Student: One phenylalanine stands out in this site, on a target loop with the binder's helices gathered around it. The target is a TfoX N-terminal domain-containing protein from a Cytophagales bacterium, possibly just one domain of it.

Its sequence is: MTSPSEVLASIAEQQPDVYKLGKTFGNPCLKLVSTNKVPVMAREASIVLKLPQETINMLLKEEGNRMYIPMTGKPMKEWLEVPDTYAHRWEALIGEATAFIQTS

The starting minibinder, 65 residues long, is: EDEDLEMFYKEIFMEFIKTGDIEAVRRKLEANRDKISKDEIDNAIDFFQEYKENENDDAARKKKD

Folding the sequences together gives this model.
């Protein structure tokens, strides 16, 4: 099974003009080469992505998806955690997050 | 070692929640440049600031209600 961090590394390798690897809170993440903004970071068994609220609202209807809570705080607006049970959707979601963060 | 870094971020975050002092957060992260790159510090600061802005927006709405 390909881990979340391996998925991000593969995407950065395939699209080096768009993404570079970084770290956020010690977690591997992607950064946009153009803006240095972070659309996604990898956790042990999930990814955390910045997405439009309407997309988040739809995804929250699916079991296992949850708002991202940094450490012990409150859920962050526009950030969703998607577990590896949905790993087959991660690349598409990362593309949506990328488009969102570029228009925000 | 990864657990040590997780505890480090948790402690800084809990302090930030209490104080709102983003410059203290930056100083503590900068003191650990041997483990945390400048780019990683910037990413963390961006998240902390966004978190605080969300809290401020919630507080402002409650006061006006």
């Amino acid at each position: 099974m390909t881990s979340p961090s391996e998925v991000l590394a593969s995407i950065a390798e395939q699209q080096p003009d768009v993404y570079k690897l970084g770290k956020t809170f010690g977690n591997p993440c992607l950064k946009l080469v153009s803006t240095n903004k972070v659309p996604v970071m990898a956790r042990e068994a999930s990814i955390v992505l910045k997405l439009p609220q309407e997309t988040i609202n739809m995804l929250l209807k699916e079991e296992g998806n949850r708002m991202y809570i940094p450490m012990t705080g409150k859920p962050m607006k526009e950030w969703l955690e998607v577990p590896d049970t949905y790993a087959h959707r991660w690349e598409a979601l990362i593309g949506e997050a990328t488009a969102f963060i570029q228009t925000s | 070692e990864d657990e040590d870094l997780e505890m480090f971020y948790k402690e800084i975050f809990m302090e930030f929640i209490k104080t709102g002092d983003i410059e203290a957060v930056r100083r503590k992260l900068e003191a650990n440049r041997d483990k945390i790159s400048k780019d990683e510090i910037d990413n963390a600061i961006d998240f902390f600031q966004e978190y605080k802005e969300n809290e401020n927006d919630d507080a402002a709405r409650k006061k006006k209600d």

Tutor: That is target F25, touched by binder Y9 on helix 1 and A44, F47 and F48 on helix 3. Nearby lie target K23, K31 and K50 and the loop from Y68 to E78. All structures and binding effects here are computed, not measured. Each step mutates the best design so far, the parent.

Student: What happens with I17S and E40K?

Tutor: Binder I17 grazes target T72 and G73, while E40 rests against target K23 and hydrogen-bonds to the G26 backbone. Predicted affinity falls sharply, and no reliable bound structure emerges. A lysine beside target K23 may be repelled, though I17S could contribute too.

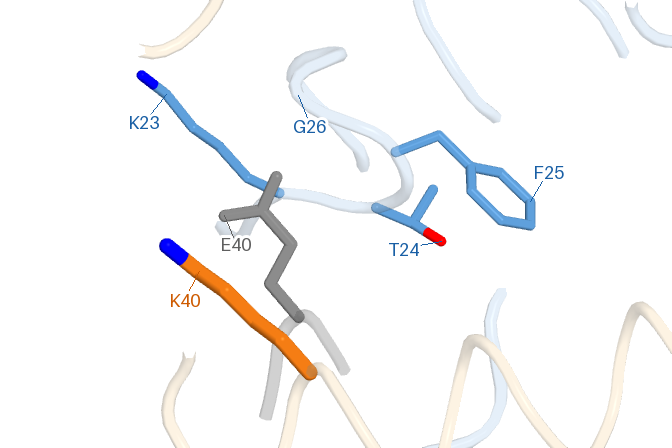
E40K near target K23, T24, F25 and G26, with the old side chain gray, the new one orange and target residues blue. Throughout, dashed lines are the polar contacts of just the one model drawn; only those that persist from model to model count as bonds in the text.

Student: And N43Q with N54W?

Tutor: Binder N43 touches target T24 and hydrogen-bonds to K31 and the K23 backbone; N54 lies against target K77. The predicted effect is negative. Q43 touches target K31 and V38 without those hydrogen bonds, and binder D39 stops packing on K31. W54 still meets target K77. Glutamine may be too long for the bonds, but the mutations aren't separated.

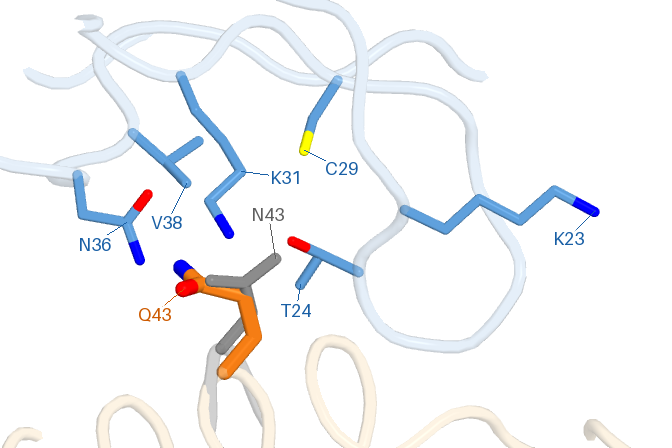
N43Q among target K23, T24, K31 and V38.

Student: Suppose we place two tyrosines, E40Y and A44Y.

Tutor: Binder E40 contacts target K23 and G26, and A44 sits against F25. This pair is expected to reduce affinity greatly, leaving the binder's placement uncertain. Two large rings may crowd this target loop.

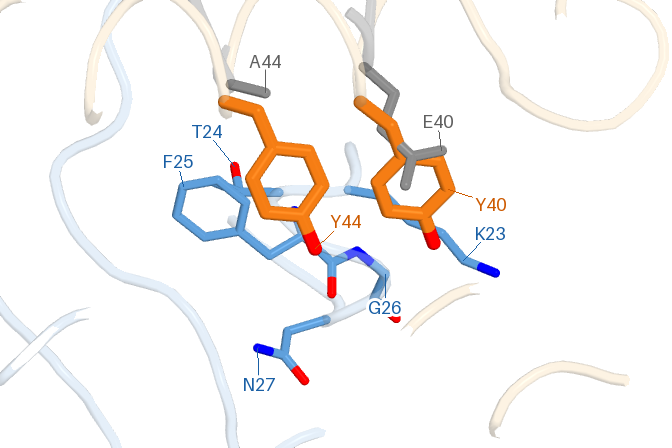
E40Y and A44Y overlaid on the parent, with target K23 through N27.

Student: How about F13Y and N54L?

Tutor: Binder F13 covers target P70, M71 and G73, and N54 meets K77. The step is computed to be unfavorable. Y13 touches target T72 instead, while L54 stays on K77. Binder Y51 loses its backbone hydrogen bond to target K74, though E55 gains a salt bridge there. The added hydroxyl may fit poorly against the largely nonpolar patch.

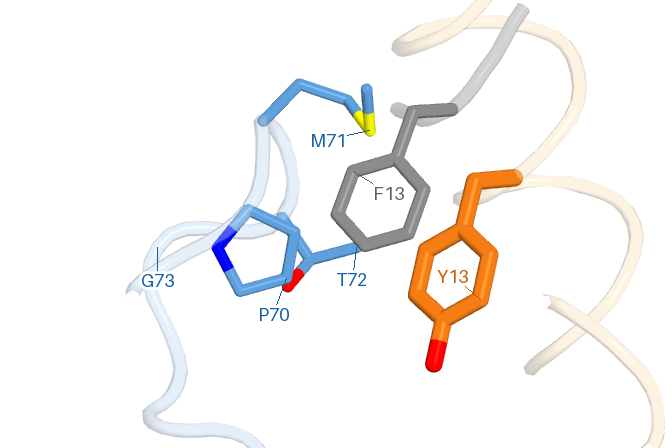
F13Y beside target P70, M71, T72 and G73.

Student: What do E50W and Y51K do?

Tutor: Binder E50 forms a salt bridge with target K50, hydrogen-bonds to W79 and touches M76, close to the like-charged E78. Binder Y51 lies along target P70, G73, K74 and M76, bonding to the K74 backbone. The pair is expected to hurt badly, and no dependable complex is predicted. Losing both the polar anchor and the ring's packing is a plausible cause.

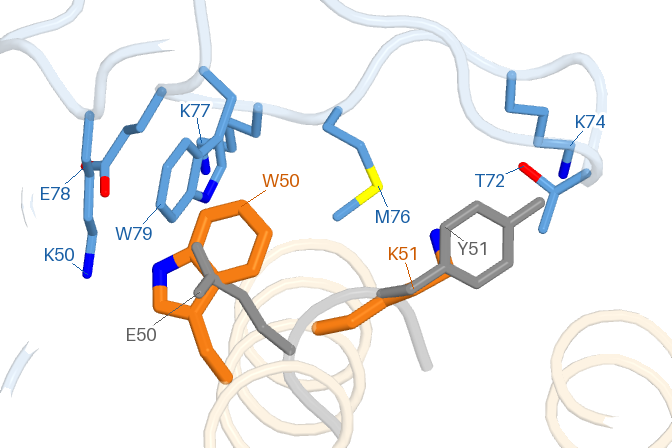
E50W and Y51K near target K50, K74, M76 and W79.

Student: And E50K alone?

Tutor: That replaces the partner of target K50 and W79. Predicted affinity falls. The new lysine only brushes target M76, with both polar links gone. It probably cannot substitute because target K50 and W79 donate hydrogen bonds and need an acceptor.

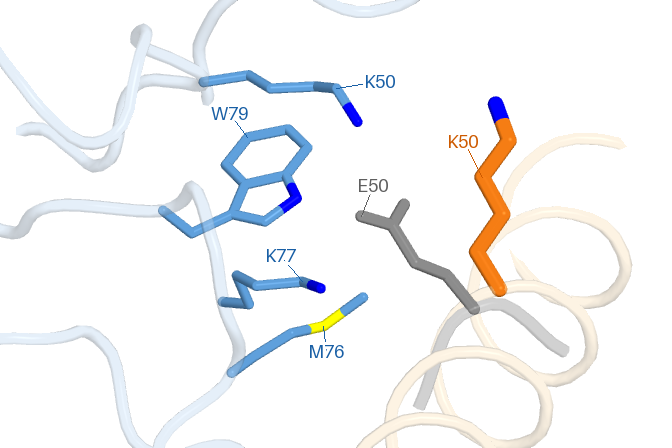
E50K near target K50, M76, K77 and W79.

Student: What about Y9I with D39E?

Tutor: Binder Y9 touches target F25, and D39 forms a salt bridge with target K31. The predicted effect is strongly negative. Yet I9 and E39 keep those contacts, and only binder A44's contact with F25 disappears. The contacts don't explain so large a drop.

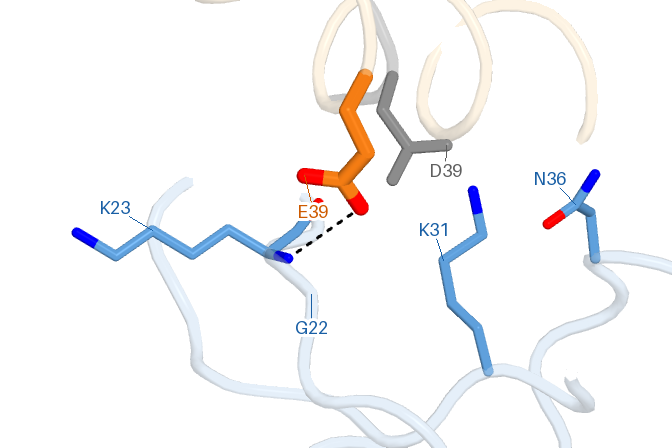
D39E with target G22, K23, K31 and N36.

Student: Next is F47Y with D58N.

Tutor: Binder F47 nestles among target F25, M41, Y68, M76 and W79, while D58 just reaches target K74. These mutations are expected to reduce affinity. Y47 gains target P70 but loses M41 and W79, N58 has no lasting contact, and binder Y51's backbone bond goes. The hydrophobic pocket may have no good place for a hydroxyl.

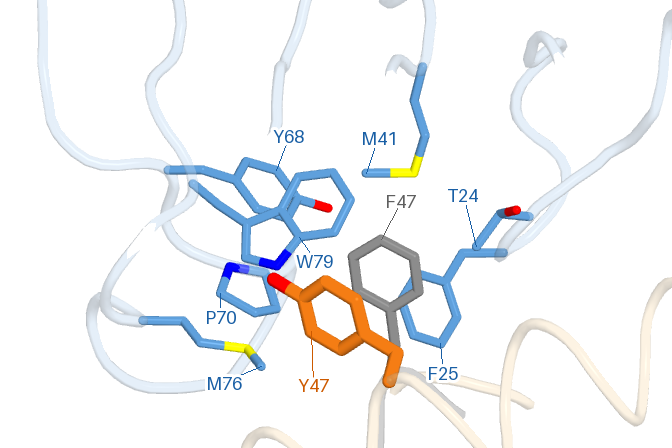
F47Y among target F25, M41, Y68, P70, M76 and W79.

Student: What comes of F13M and E53K?

Tutor: Binder F13 lies on target P70, M71 and G73; E53 has no stable target contact. Predicted affinity rises, and this becomes the parent. M13 touches target P70, M71 and T72, and binder Y9 now reaches M71. Flexible methionine may follow the loop more closely. K53 makes no lasting contact either, but its contribution cannot be excluded.

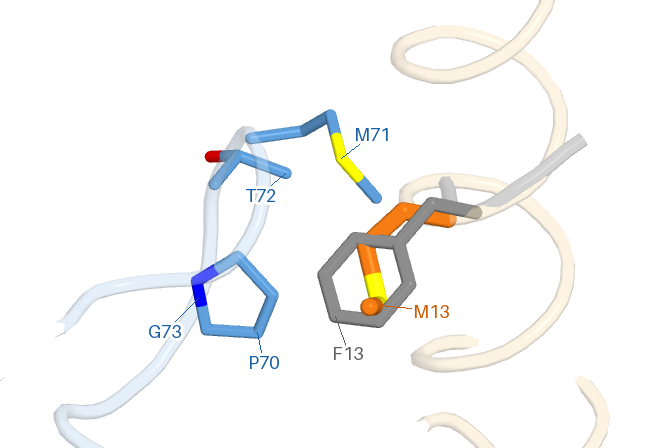
F13M against target P70, M71, T72 and G73.

Student: Then M14K and E50Q?

Tutor: Binder M14 skims target T72, and E50 links to target K50 and W79. Predicted affinity is essentially unchanged, so the parent stays. K14 also skims T72, and Q50 hydrogen-bonds to both of E50's polar partners, though binder N54 loses a backbone bond to target K77. Accepting hydrogen bonds may matter more at position 50 than charge does.

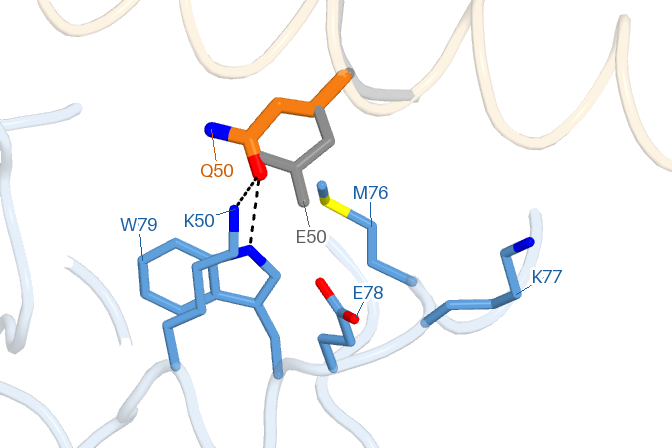
E50Q near target K50, M76, E78 and W79.

Student: Does K10R change anything?

Tutor: Binder K10 leans on target M71. The predicted effect is neutral, and the mutation isn't kept. R10 adds a hydrogen bond to the M71 backbone, while binder F47 loses target M41. The two may offset each other.

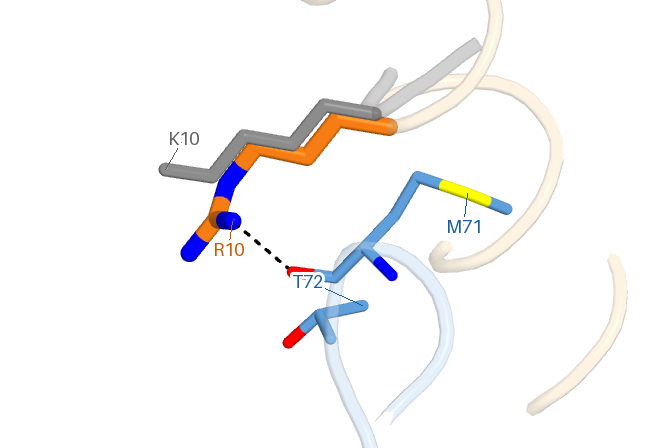
K10R beside target M71 and T72.

Student: What about N43V and A44W?

Tutor: Binder N43 bonds to target K23 and K31, and A44 adjoins F25. The combination is computed to be highly unfavorable, with no trustworthy binding arrangement. Valine's side chain cannot hydrogen-bond, and tryptophan probably needs more room than F25 leaves.

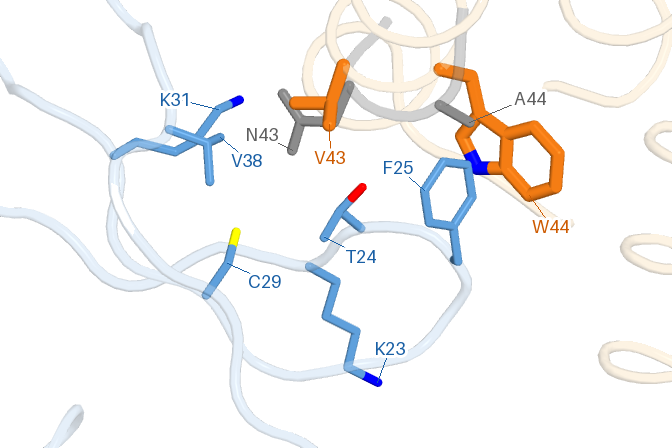
N43V and A44W near target K23, T24, F25 and K31.

Student: And N43Y with F48H?

Tutor: Again N43's bonds to target K23 and K31 are involved, along with binder F48's contact with target F25. Predicted affinity falls steeply. Y43 touches target T24 and V38 without hydrogen bonding, while H48 remains on F25. Binder Y9, M13 and D39 shed contacts as F47 and Y51 gain others. Lost bonds and a more polar neighbor for F25 could both matter.

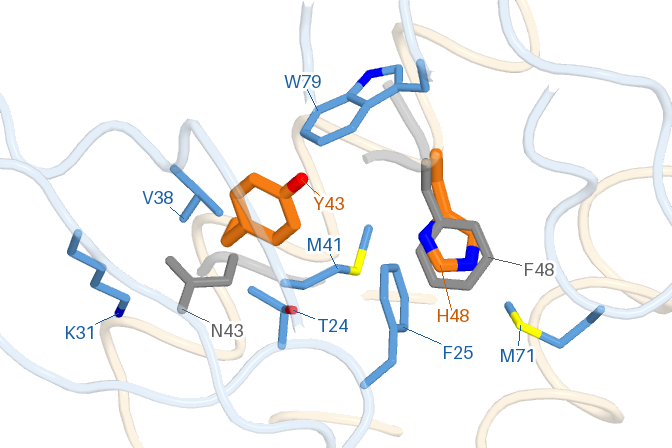
N43Y and F48H with target T24, F25, K31 and V38.

Student: What if we move a hydroxyl, with F47Y and Y51F?

Tutor: Binder F47 fills the pocket by target F25, now touching T24 too. Y51 contacts target P70, K74 and M76 and bonds to the K74 backbone. The swap is expected to hurt considerably. Y47 again lacks target M41 and W79, and F51 touches T72 and M76 without the bond. Each ring seems suited to its original place, although neither mutation is tested alone.

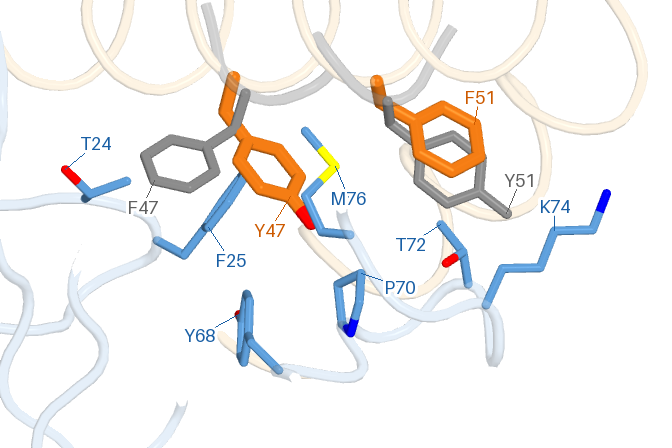
F47Y and Y51F among target F25, Y68, P70, T72, K74 and M76.

Student: How does N43D fare by itself?

Tutor: The binder's amide bridges target K31 and the K23 backbone. The predicted effect is negative. D43 forms a salt bridge with K31, but the backbone bond disappears, as does binder D39's own bridge to K31. Aspartate cannot donate a hydrogen bond and may simply displace D39. Asparagine's combination of short reach and a donor group would explain all the results at this position.

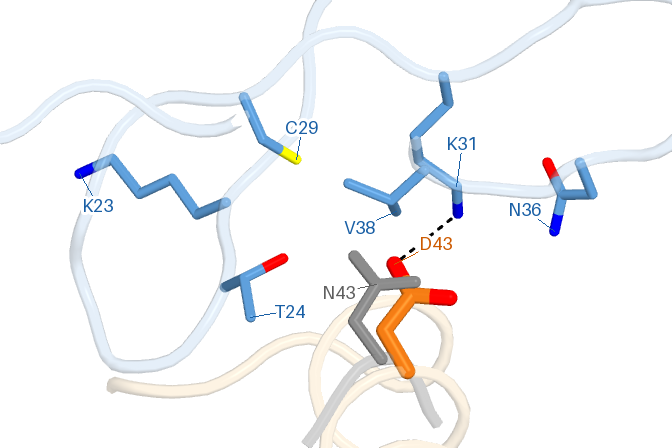
N43D near target K23, T24, K31 and V38.

Student: What about N54Q and D57E?

Tutor: Binder N54 touches target K77 and bonds to its backbone, while D57 hardly reaches K77. The pair is expected to enhance affinity and is carried forward. Q54 bonds to the backbones of target P75 and K77 and lies against M76 and K77; E57 has no persistent contact. The longer amide is the likely reason, though it isn't isolated.

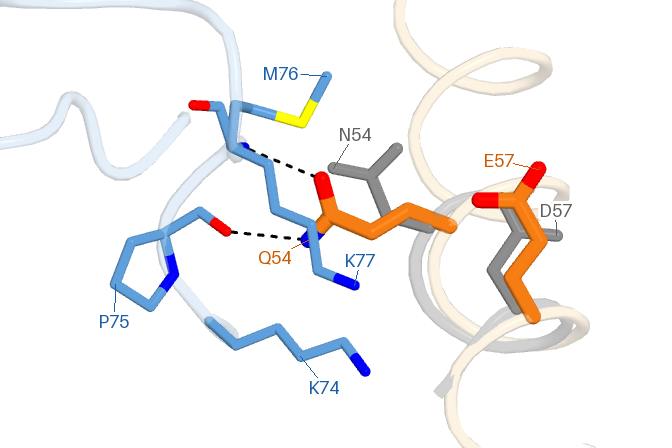
N54Q and D57E along target K74, P75, M76 and K77.

Student: And E1S?

Tutor: Binder E1 sits at the chain's start, with no regular target contact. The mutation is computed to be favorable and joins the parent. S1 has no such contact either, and binder M13 loses target P70, so the contacts leave this gain unexplained.

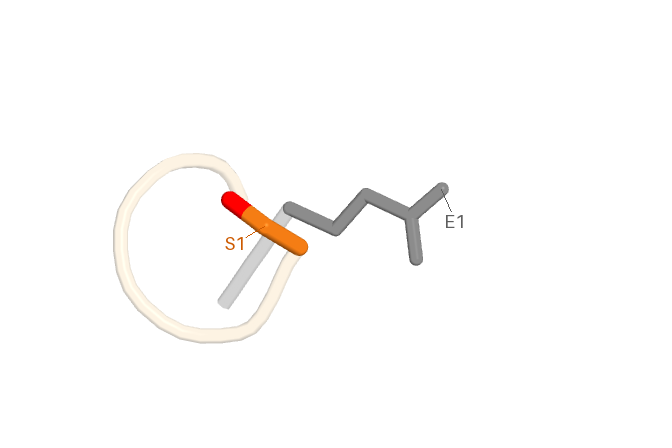
E1S, with no target residue close enough to be drawn.

Student: What does A44Y do alone?

Tutor: Binder A44 places just a methyl group against target F25. Tyrosine is expected to reduce affinity greatly. Y44 still touches F25, but binder F47 trades target T24 and M41 for P70 and M76, and Y9 loses M71. The ring probably pushes the helix out of position, consistent with the earlier bulky replacements here.

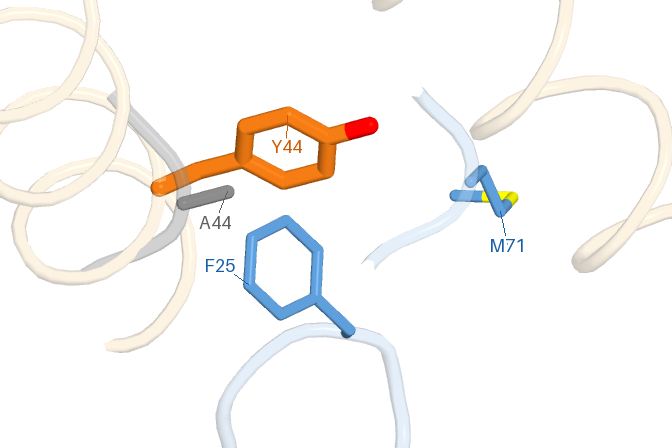
A44Y beside target F25 and M71.

Student: Which design comes out best?

Tutor: The one carrying E1S, F13M, E53K, N54Q and D57E. Its predicted affinity is far above the start's, and its interface is modelled with confidence.

Its sequence is: SDEDLEMFYKEIMMEFIKTGDIEAVRRKLEANRDKISKDEIDNAIDFFQEYKKQENEDAARKKKD

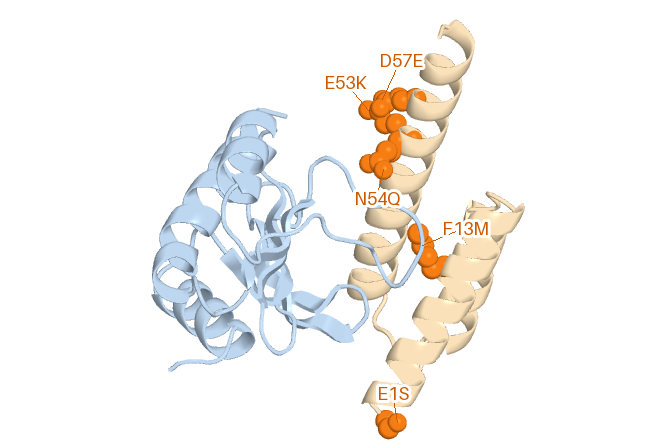
The final complex, with the target pale blue, the binder pale orange and the changed side chains as orange spheres.

Student: So what does this target want from a binder?

Tutor: The predictions favor a close hydrophobic fit around target F25: a small residue at binder position 44, phenylalanine at 47 reaching target M41, Y68 and W79, and aromatic neighbors at 9 and 48. They favor asparagine at 43 for target K23 and K31, acids at 39 and 40, and a hydrogen-bond acceptor at 50 for target K50 and W79. Along target M71 to K77, they favor binder M13, Y51 and Q54.

They argue most directly against bulk at 44, aspartate at 43 and lysine at 50. The other preferences, including avoiding a hydroxyl at 47, rest on paired mutations and are less certain.